The target was a Tubulin/FtsZ GTPase domain-containing protein.

Target sequence: MREIVHIQAGQCGNQIGAKFWEVISDEHGIDPTGTYHGDSDLQLDRISVYYNEATGGKYVPRAILVDLEPGTMDSVRSGPFGQIFRPDNFVFGEPLHRGRRAG

Starting minibinder sequence: DVKYRAMLSLARWMIRNGLDFQITLIADGILYIPVPIIGKRSARRFTPASIRRNFTRILARYGEFDITDKDYPELGLYEIIIRLKRPLHQ

Predicted structure:
């Protein structure tokens, strides 16, 4: 398996995760809107390790963000890359949904 | 993938106990970055040693794993790197 699965939870967990995605996005030429600005097929192959490709050619982090207390998601969304995350990957105080349903 | 199931079990345990974390399944293992637990008042129930004990117990259900630490004192955190040595039944 080459693709990552990334889960970040709680205030500090999401703060560290937000910085991680900022660095990875900068390194791979992904801007805060999810748009790739490079010209390399090798970069595009490596991007698939960290990101899913969405409609319109946008790259979305392979991240699940778990909110364990109020205010955490607002803080992430107001950050420099806060709009890059898929809204469906935000989880509010619940057990990890994928492990129960995906099986 | 046994590593994925192990990672989800660790994440589930941490969420149940209200621990802040970052955990990532990568090609050769599981990368865990805890909150600075030592500074939190709720962390009196969860020390780094107790987390490693619980991780060891949970991981044993899936196979033999190596667990190592990496310290980042400039950031006030450490990370735990977990690598699968041998699955139980594969």

All structures and binding changes were predicted by computer, and none were measured in the lab.

L8F/R12Q was examined first, and predicted binding was greatly diminished by it. In the binder's first helix, Leu8 had only grazed target Ile7, and Arg12 had no lasting contact. The mutant could not be placed reliably on the target, and those sparse contacts did not explain why. The starting design was kept.

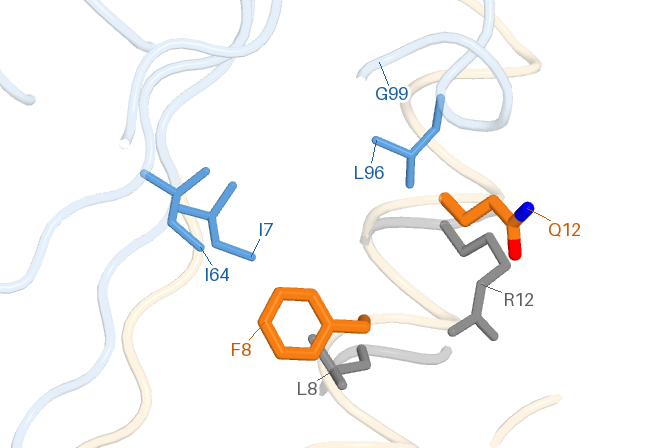
L8F/R12Q near target Ile7, Ile64, Leu96 and Gly99, with old side chains in gray, new ones in orange and target residues in blue. Here and below, any dashes link polar atoms that lie close in one sampled model; the text goes by what most predictions agree on, which may be fewer bonds.

Predicted affinity following L19I/L75E turned out higher. Binder loop residue 19 brushed target Leu68 as either leucine or isoleucine, and loop residue 75 had no steady contact before or after. Elsewhere, binder Ile15 gained packing against target Val66. The benefit may have been indirect and could not be assigned to either mutation. This mutant became the best design so far.

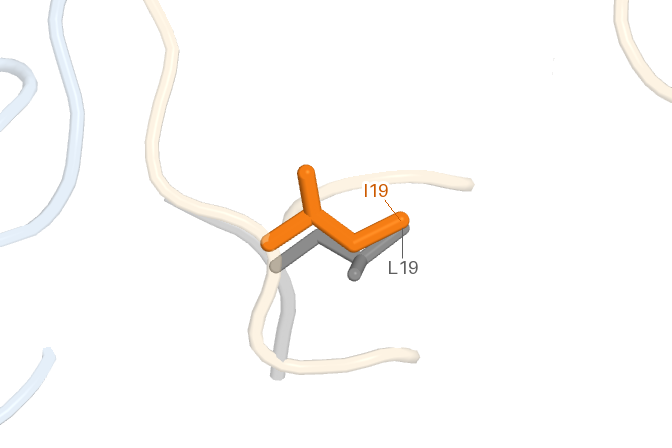
L19I, with no target residue close enough to be drawn.

The Q22H change seemed to hurt modelled binding badly. Gln22, in the binder's first strand, had packed against target His6 and Phe20 and hydrogen-bonded to the backbone of target Gly17. Histidine kept that packing, added target Ile16 and bonded to His6 instead, while binder Lys40 gained contact with target Cys12. The added contacts did not account for a loss, though a rigid ring may have suited this site less well than a flexible chain. Q22H was dropped.

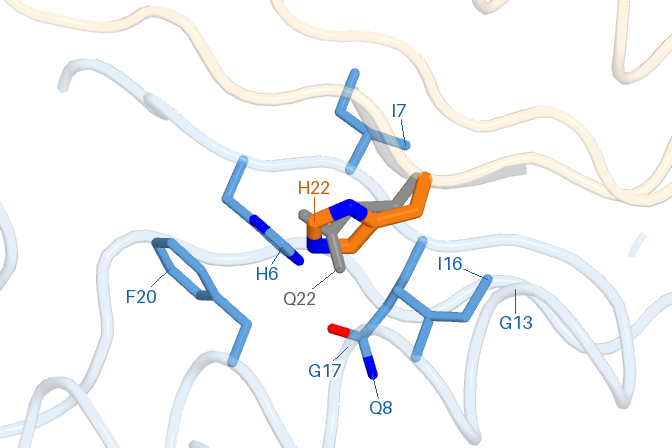
Q22H among target His6, Ile16, Gly17 and Phe20.

Next M7Q/Q22T/P36T was examined, and computed binding was diminished by it. In the binder's helix, residue 7 traded packing against target Val5 for a hydrogen bond to its backbone. Binder Thr22 touched target His6, Gln8, Gly13 and Ile16 but lost Phe20 and the Gly17 bond. In the binder's second strand, Pro36 had rested on target Cys12 and Ile16, whereas threonine only skimmed Ile16. Binder Asp20 also lost a bond to the backbone of target Gly13. Reduced nonpolar packing was a plausible cause, and the mutant was set aside.

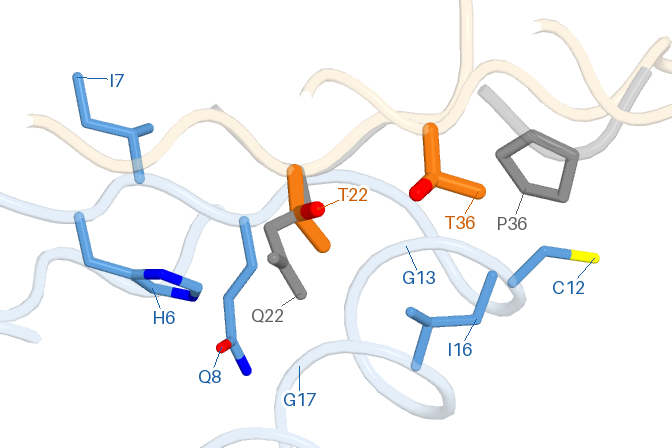
Q22T/P36T with target His6, Gln8, Cys12, Gly13, Ile16 and Gly17.

Expected affinity following I19L/Q22M/P36A came out higher. Binder Met22 gave up the bond to target Gly17 but lay against His6, Gln8, Ile16 and Phe20, suggesting that a long, flexible, nonpolar chain suited this partly hydrophobic patch. Binder Ala36 kept target Cys12 and released Ile16, and the restored Leu19 lightly touched target Ala9 and Leu68. The bond from binder Asp20 to target Gly13 vanished here too, so it appeared dispensable. No single mutation could be credited, and all three were carried forward with L75E.

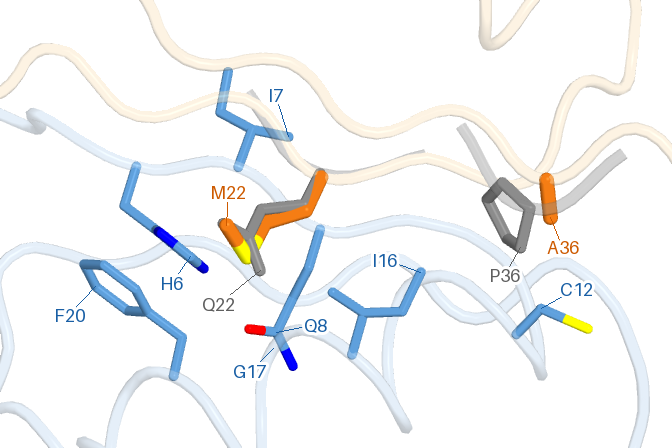
Q22M/P36A with target His6, Gln8, Cys12, Ile16 and Phe20.

The R16K/L19A/D20E change seemed to hurt predicted binding severely. Binder Arg16, in the first helix, had formed a salt bridge with target Glu94. In the following loop, Leu19 had made only glancing contacts, while Asp20 had packed against target Gly10 and Cys12 and hydrogen-bonded to the backbone of Gln11 and Cys12. With no dependable model of the complex, the three effects could not be separated. None of the mutations was kept.

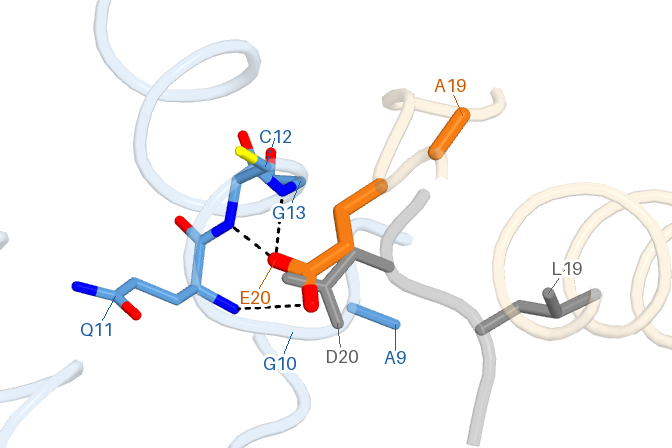
L19A/D20E beside the target stretch from Ala9 to Gly13.

When Y4K/D20K was examined, modelled binding was sharply diminished. Binder Tyr4, in the first helix, had only brushed target Glu3 and Ile4, whereas binder Asp20 had bonded to the target backbone. Backbone NH groups at the start of a helix, as around target Gln11 and Cys12, generally favor a negative side chain, so lysine may have been a mismatch. No reliable binding position emerged to confirm this, and the pair was discarded.

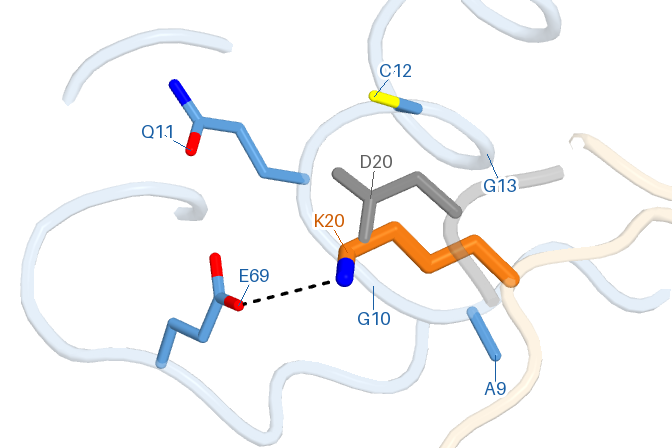
D20K with target Ala9 to Gly13 and Glu69.

Computed affinity following L19V/I23W/P34F turned out far lower. Binder Ile23 had both paired its backbone with target Ile7 and packed against it. Binder Pro34, in the second strand, had lain on target Ile16, while binder Leu19 was peripheral. Two large aromatic groups may have crowded the interface, but the predicted arrangement was too uncertain to tell. The best design so far stood.

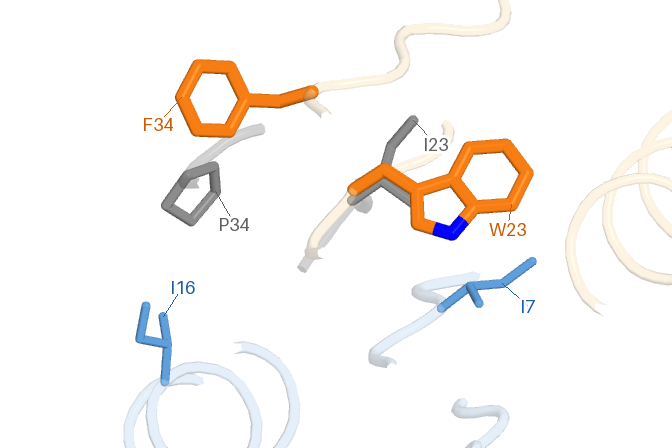
I23W/P34F with target Ile7 and Ile16.

The F21R change seemed to do great harm to predicted binding. Phe21, in the binder's first strand, had packed against target Ile7 and Ala9 and shared a backbone hydrogen bond with Ala9. The arginine mutant found no convincing placement, probably because a charged group was costly to bury against these nonpolar residues. Phenylalanine was retained.

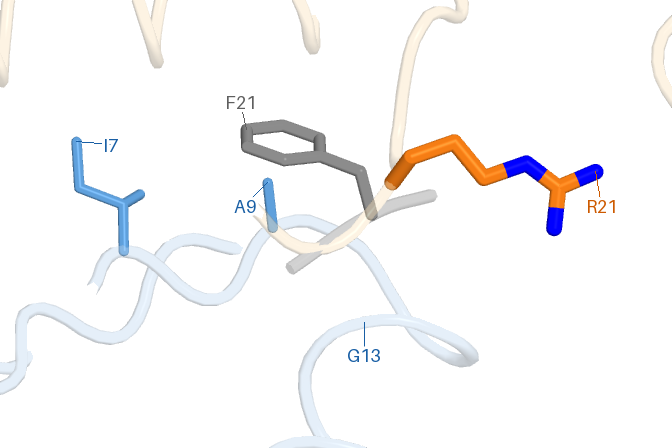
F21R with target Ile7, Ala9 and Gly13.

F21V was then examined, and expected binding was greatly diminished by it. Valine is nonpolar and favors strands, yet the complex could not be modelled with confidence. Its short side chain may have failed to cover target Ile7 and Ala9 as the ring had, which suggested that hydrophobicity alone was not enough. The mutation was dropped.

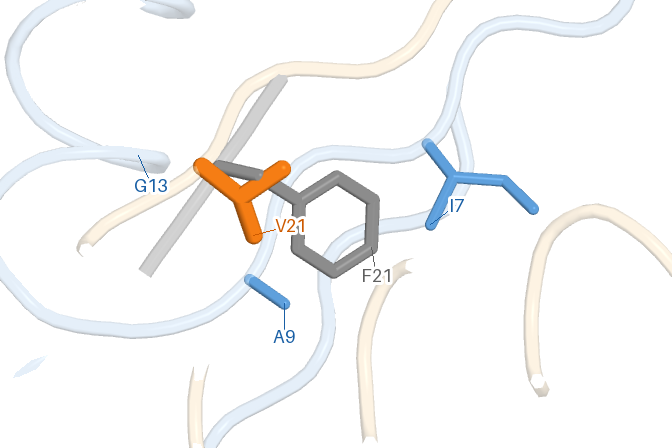
F21V with target Ile7, Ala9 and Gly13.

Predicted affinity following I26L turned out higher. At this position in the binder's first strand, isoleucine had grazed target Tyr50, and leucine grazed target Ile4 instead. Such faint contacts did not explain the gain. I26L was carried forward into the best design so far.

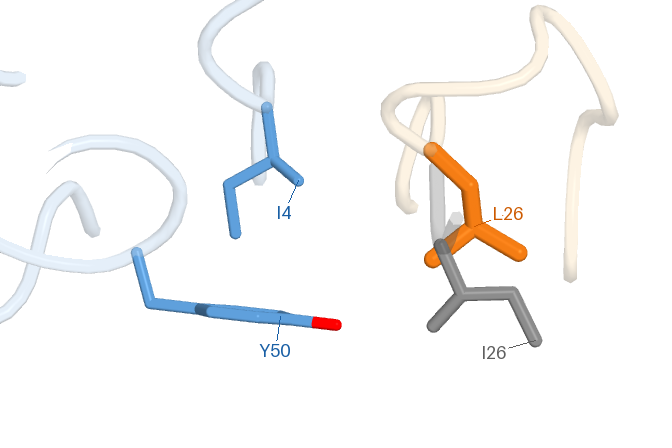
I26L with target Ile4 and Tyr50.

The M22T/I23L change seemed to hurt computed binding greatly. Binder Thr22 touched target Gln8, Gly13 and Ile16 but lacked methionine's contacts with His6 and Phe20. Binder Leu23 kept the backbone bond to target Ile7 without packing against it. Binder Met7 also lost target Ile7, and binder Pro34 lost target Ile16, although binder Phe21 regained contact with Ile7. Strand pairing apparently could not make up for thinner side-chain packing, and the mutant was rejected.

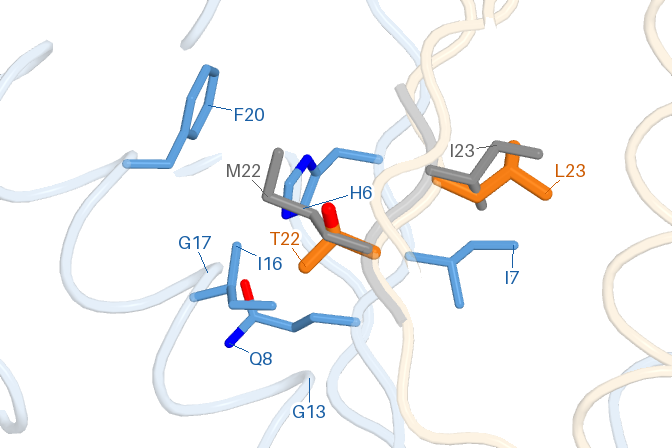
M22T/I23L with target His6, Ile7, Gln8, Ile16 and Phe20.

Y4F/D20R/A27G was examined next, and predicted binding was strongly diminished by it. In the best design so far, Tyr4 had packed against target Val5, and loop residue Ala27 against target Arg2. The mutant gave no trustworthy complex and was not kept. A positive charge replacing binder Asp20 was again a suspect, though again it had not been tested alone.

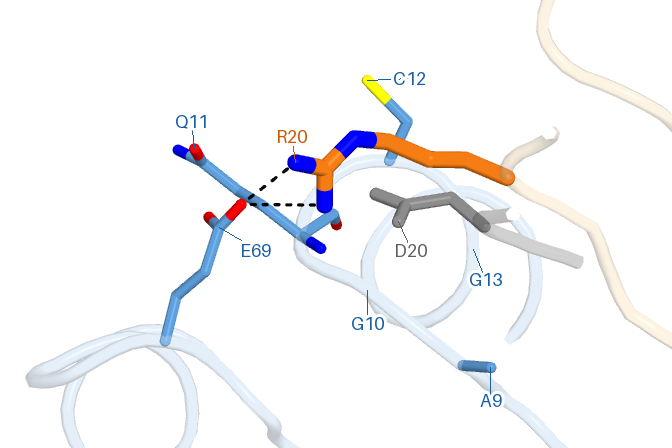
D20R with target Ala9 to Gly13 and Glu69.

Modelled affinity following I23V/A36I came out lower. Binder Val23 retained both the backbone bond and the packing with target Ile7, and binder Ile36 reached target Ile16 as well as Cys12. Binder Phe21 picked up target Ile7, but binder Met7 and Pro34 lost target Ile7 and Ile16, respectively. The local gains may have come at the expense of neighboring contacts. Neither mutation was adopted.

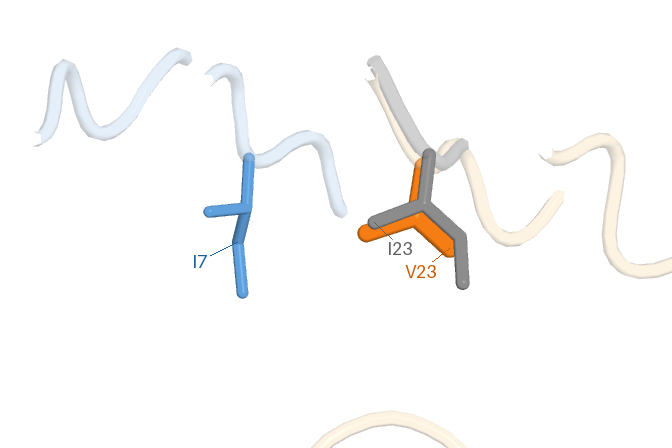
I23V with target Ile7.

The K70R change seemed to do essentially nothing to predicted binding. Neither lysine nor arginine at this site in the binder's third strand made a lasting target contact, and the charge was conserved, which probably explained the result. Lys70 stayed.

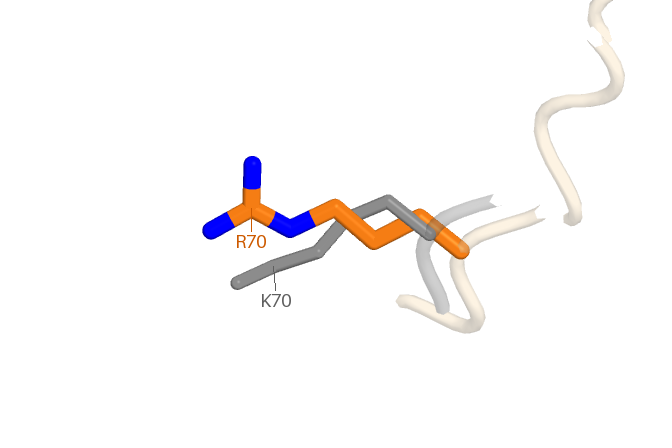
K70R, with no target residue near enough to be drawn.

When F21W was examined, computed binding was greatly diminished. Binder Phe21 had held target Ala9 through packing and a backbone bond, whereas the tryptophan mutant had no well-defined position on the target. The larger ring may not have fitted. Together with the arginine and valine results, this pointed to a need for both nonpolar character and a particular size. Phe21 remained.

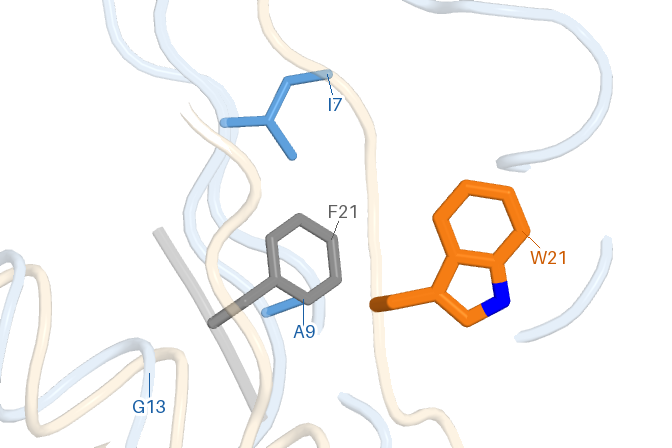
F21W laid onto the earlier design's pose, with target Ile7, Ala9 and Gly13.

Expected affinity following D1Y turned out much lower. Asp1, at the binder's N-terminus, had formed a salt bridge with target Arg2, and tyrosine made no steady contact in its place. That charge pair may have secured one end of the interface, and the aspartate was kept.

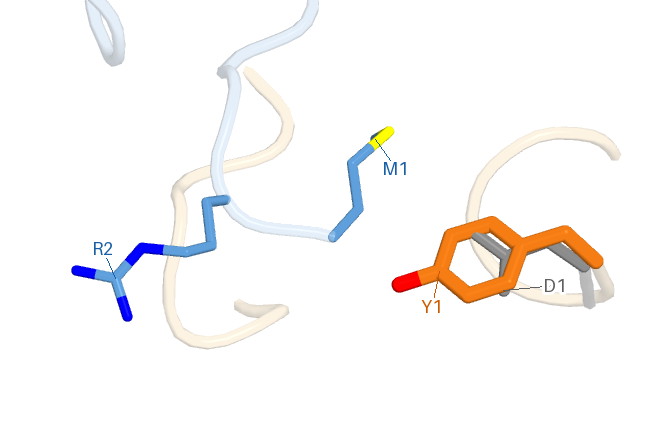
D1Y with target Met1 and Arg2.

The D20E change seemed to leave modelled binding about the same. Binder Glu20 still packed against target Gly10 and Cys12 and bonded to the Cys12 backbone, though it lost the Gln11 bond and lay near the like charge of target Glu69. Either acid thus appeared acceptable, so D20E alone was unlikely to explain the loss with R16K/L19A/D20E. The mutation was not carried forward.

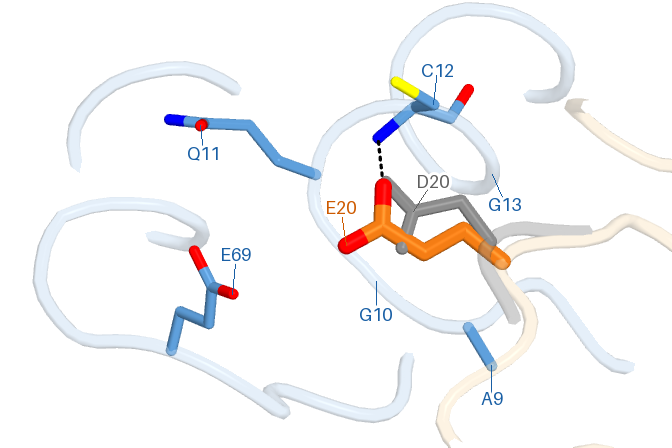
D20E with target Ala9 to Gly13 and Glu69.

The best design overall was the one obtained on adding I26L, which differed from the start by Q22M/I26L/P36A/L75E. It was predicted to bind far better than the starting design, with a confidently modelled interface.

Final sequence: DVKYRAMLSLARWMIRNGLDFMITLLADGILYIPVAIIGKRSARRFTPASIRRNFTRILARYGEFDITDKDYPEEGLYEIIIRLKRPLHQ

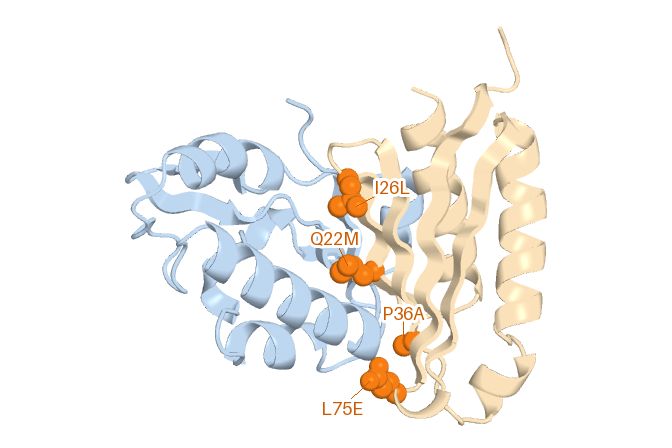
The whole final complex, with the target in pale blue, the binder in pale orange and the side chains that differ from the start as orange spheres.

The predictions favored a binder strand paired along the target's strand, with backbone bonds from binder Phe21, Ile23 and Leu25 to target Ala9, Ile7 and Val5, respectively. Position 21 called for phenylalanine over the charged, smaller and larger alternatives tried. A flexible, nonpolar methionine at 22 covered target His6, Gln8, Ile16 and Phe20, isoleucine at 23 packed against target Ile7, and a small alanine at 36 met target Cys12, although these three preferences rested on combined mutations. Leucine was favored at 26 for no evident reason. Binder Tyr4, Met7, Ile15 and Pro34 supplied the surrounding packing, and binder Thr24 hydrogen-bonded to target His6.

The predictions also favored acidic binder residues at both ends of the paired strands: Asp1 facing target Arg2, and aspartate or glutamate at 20 facing the backbone around target Cys12. They argued against removing that salt bridge, replacing Phe21 or placing histidine at 22. Less directly, they disfavored a positive charge at binder position 20, threonine at 22 and bulky aromatic groups at 23 and 34.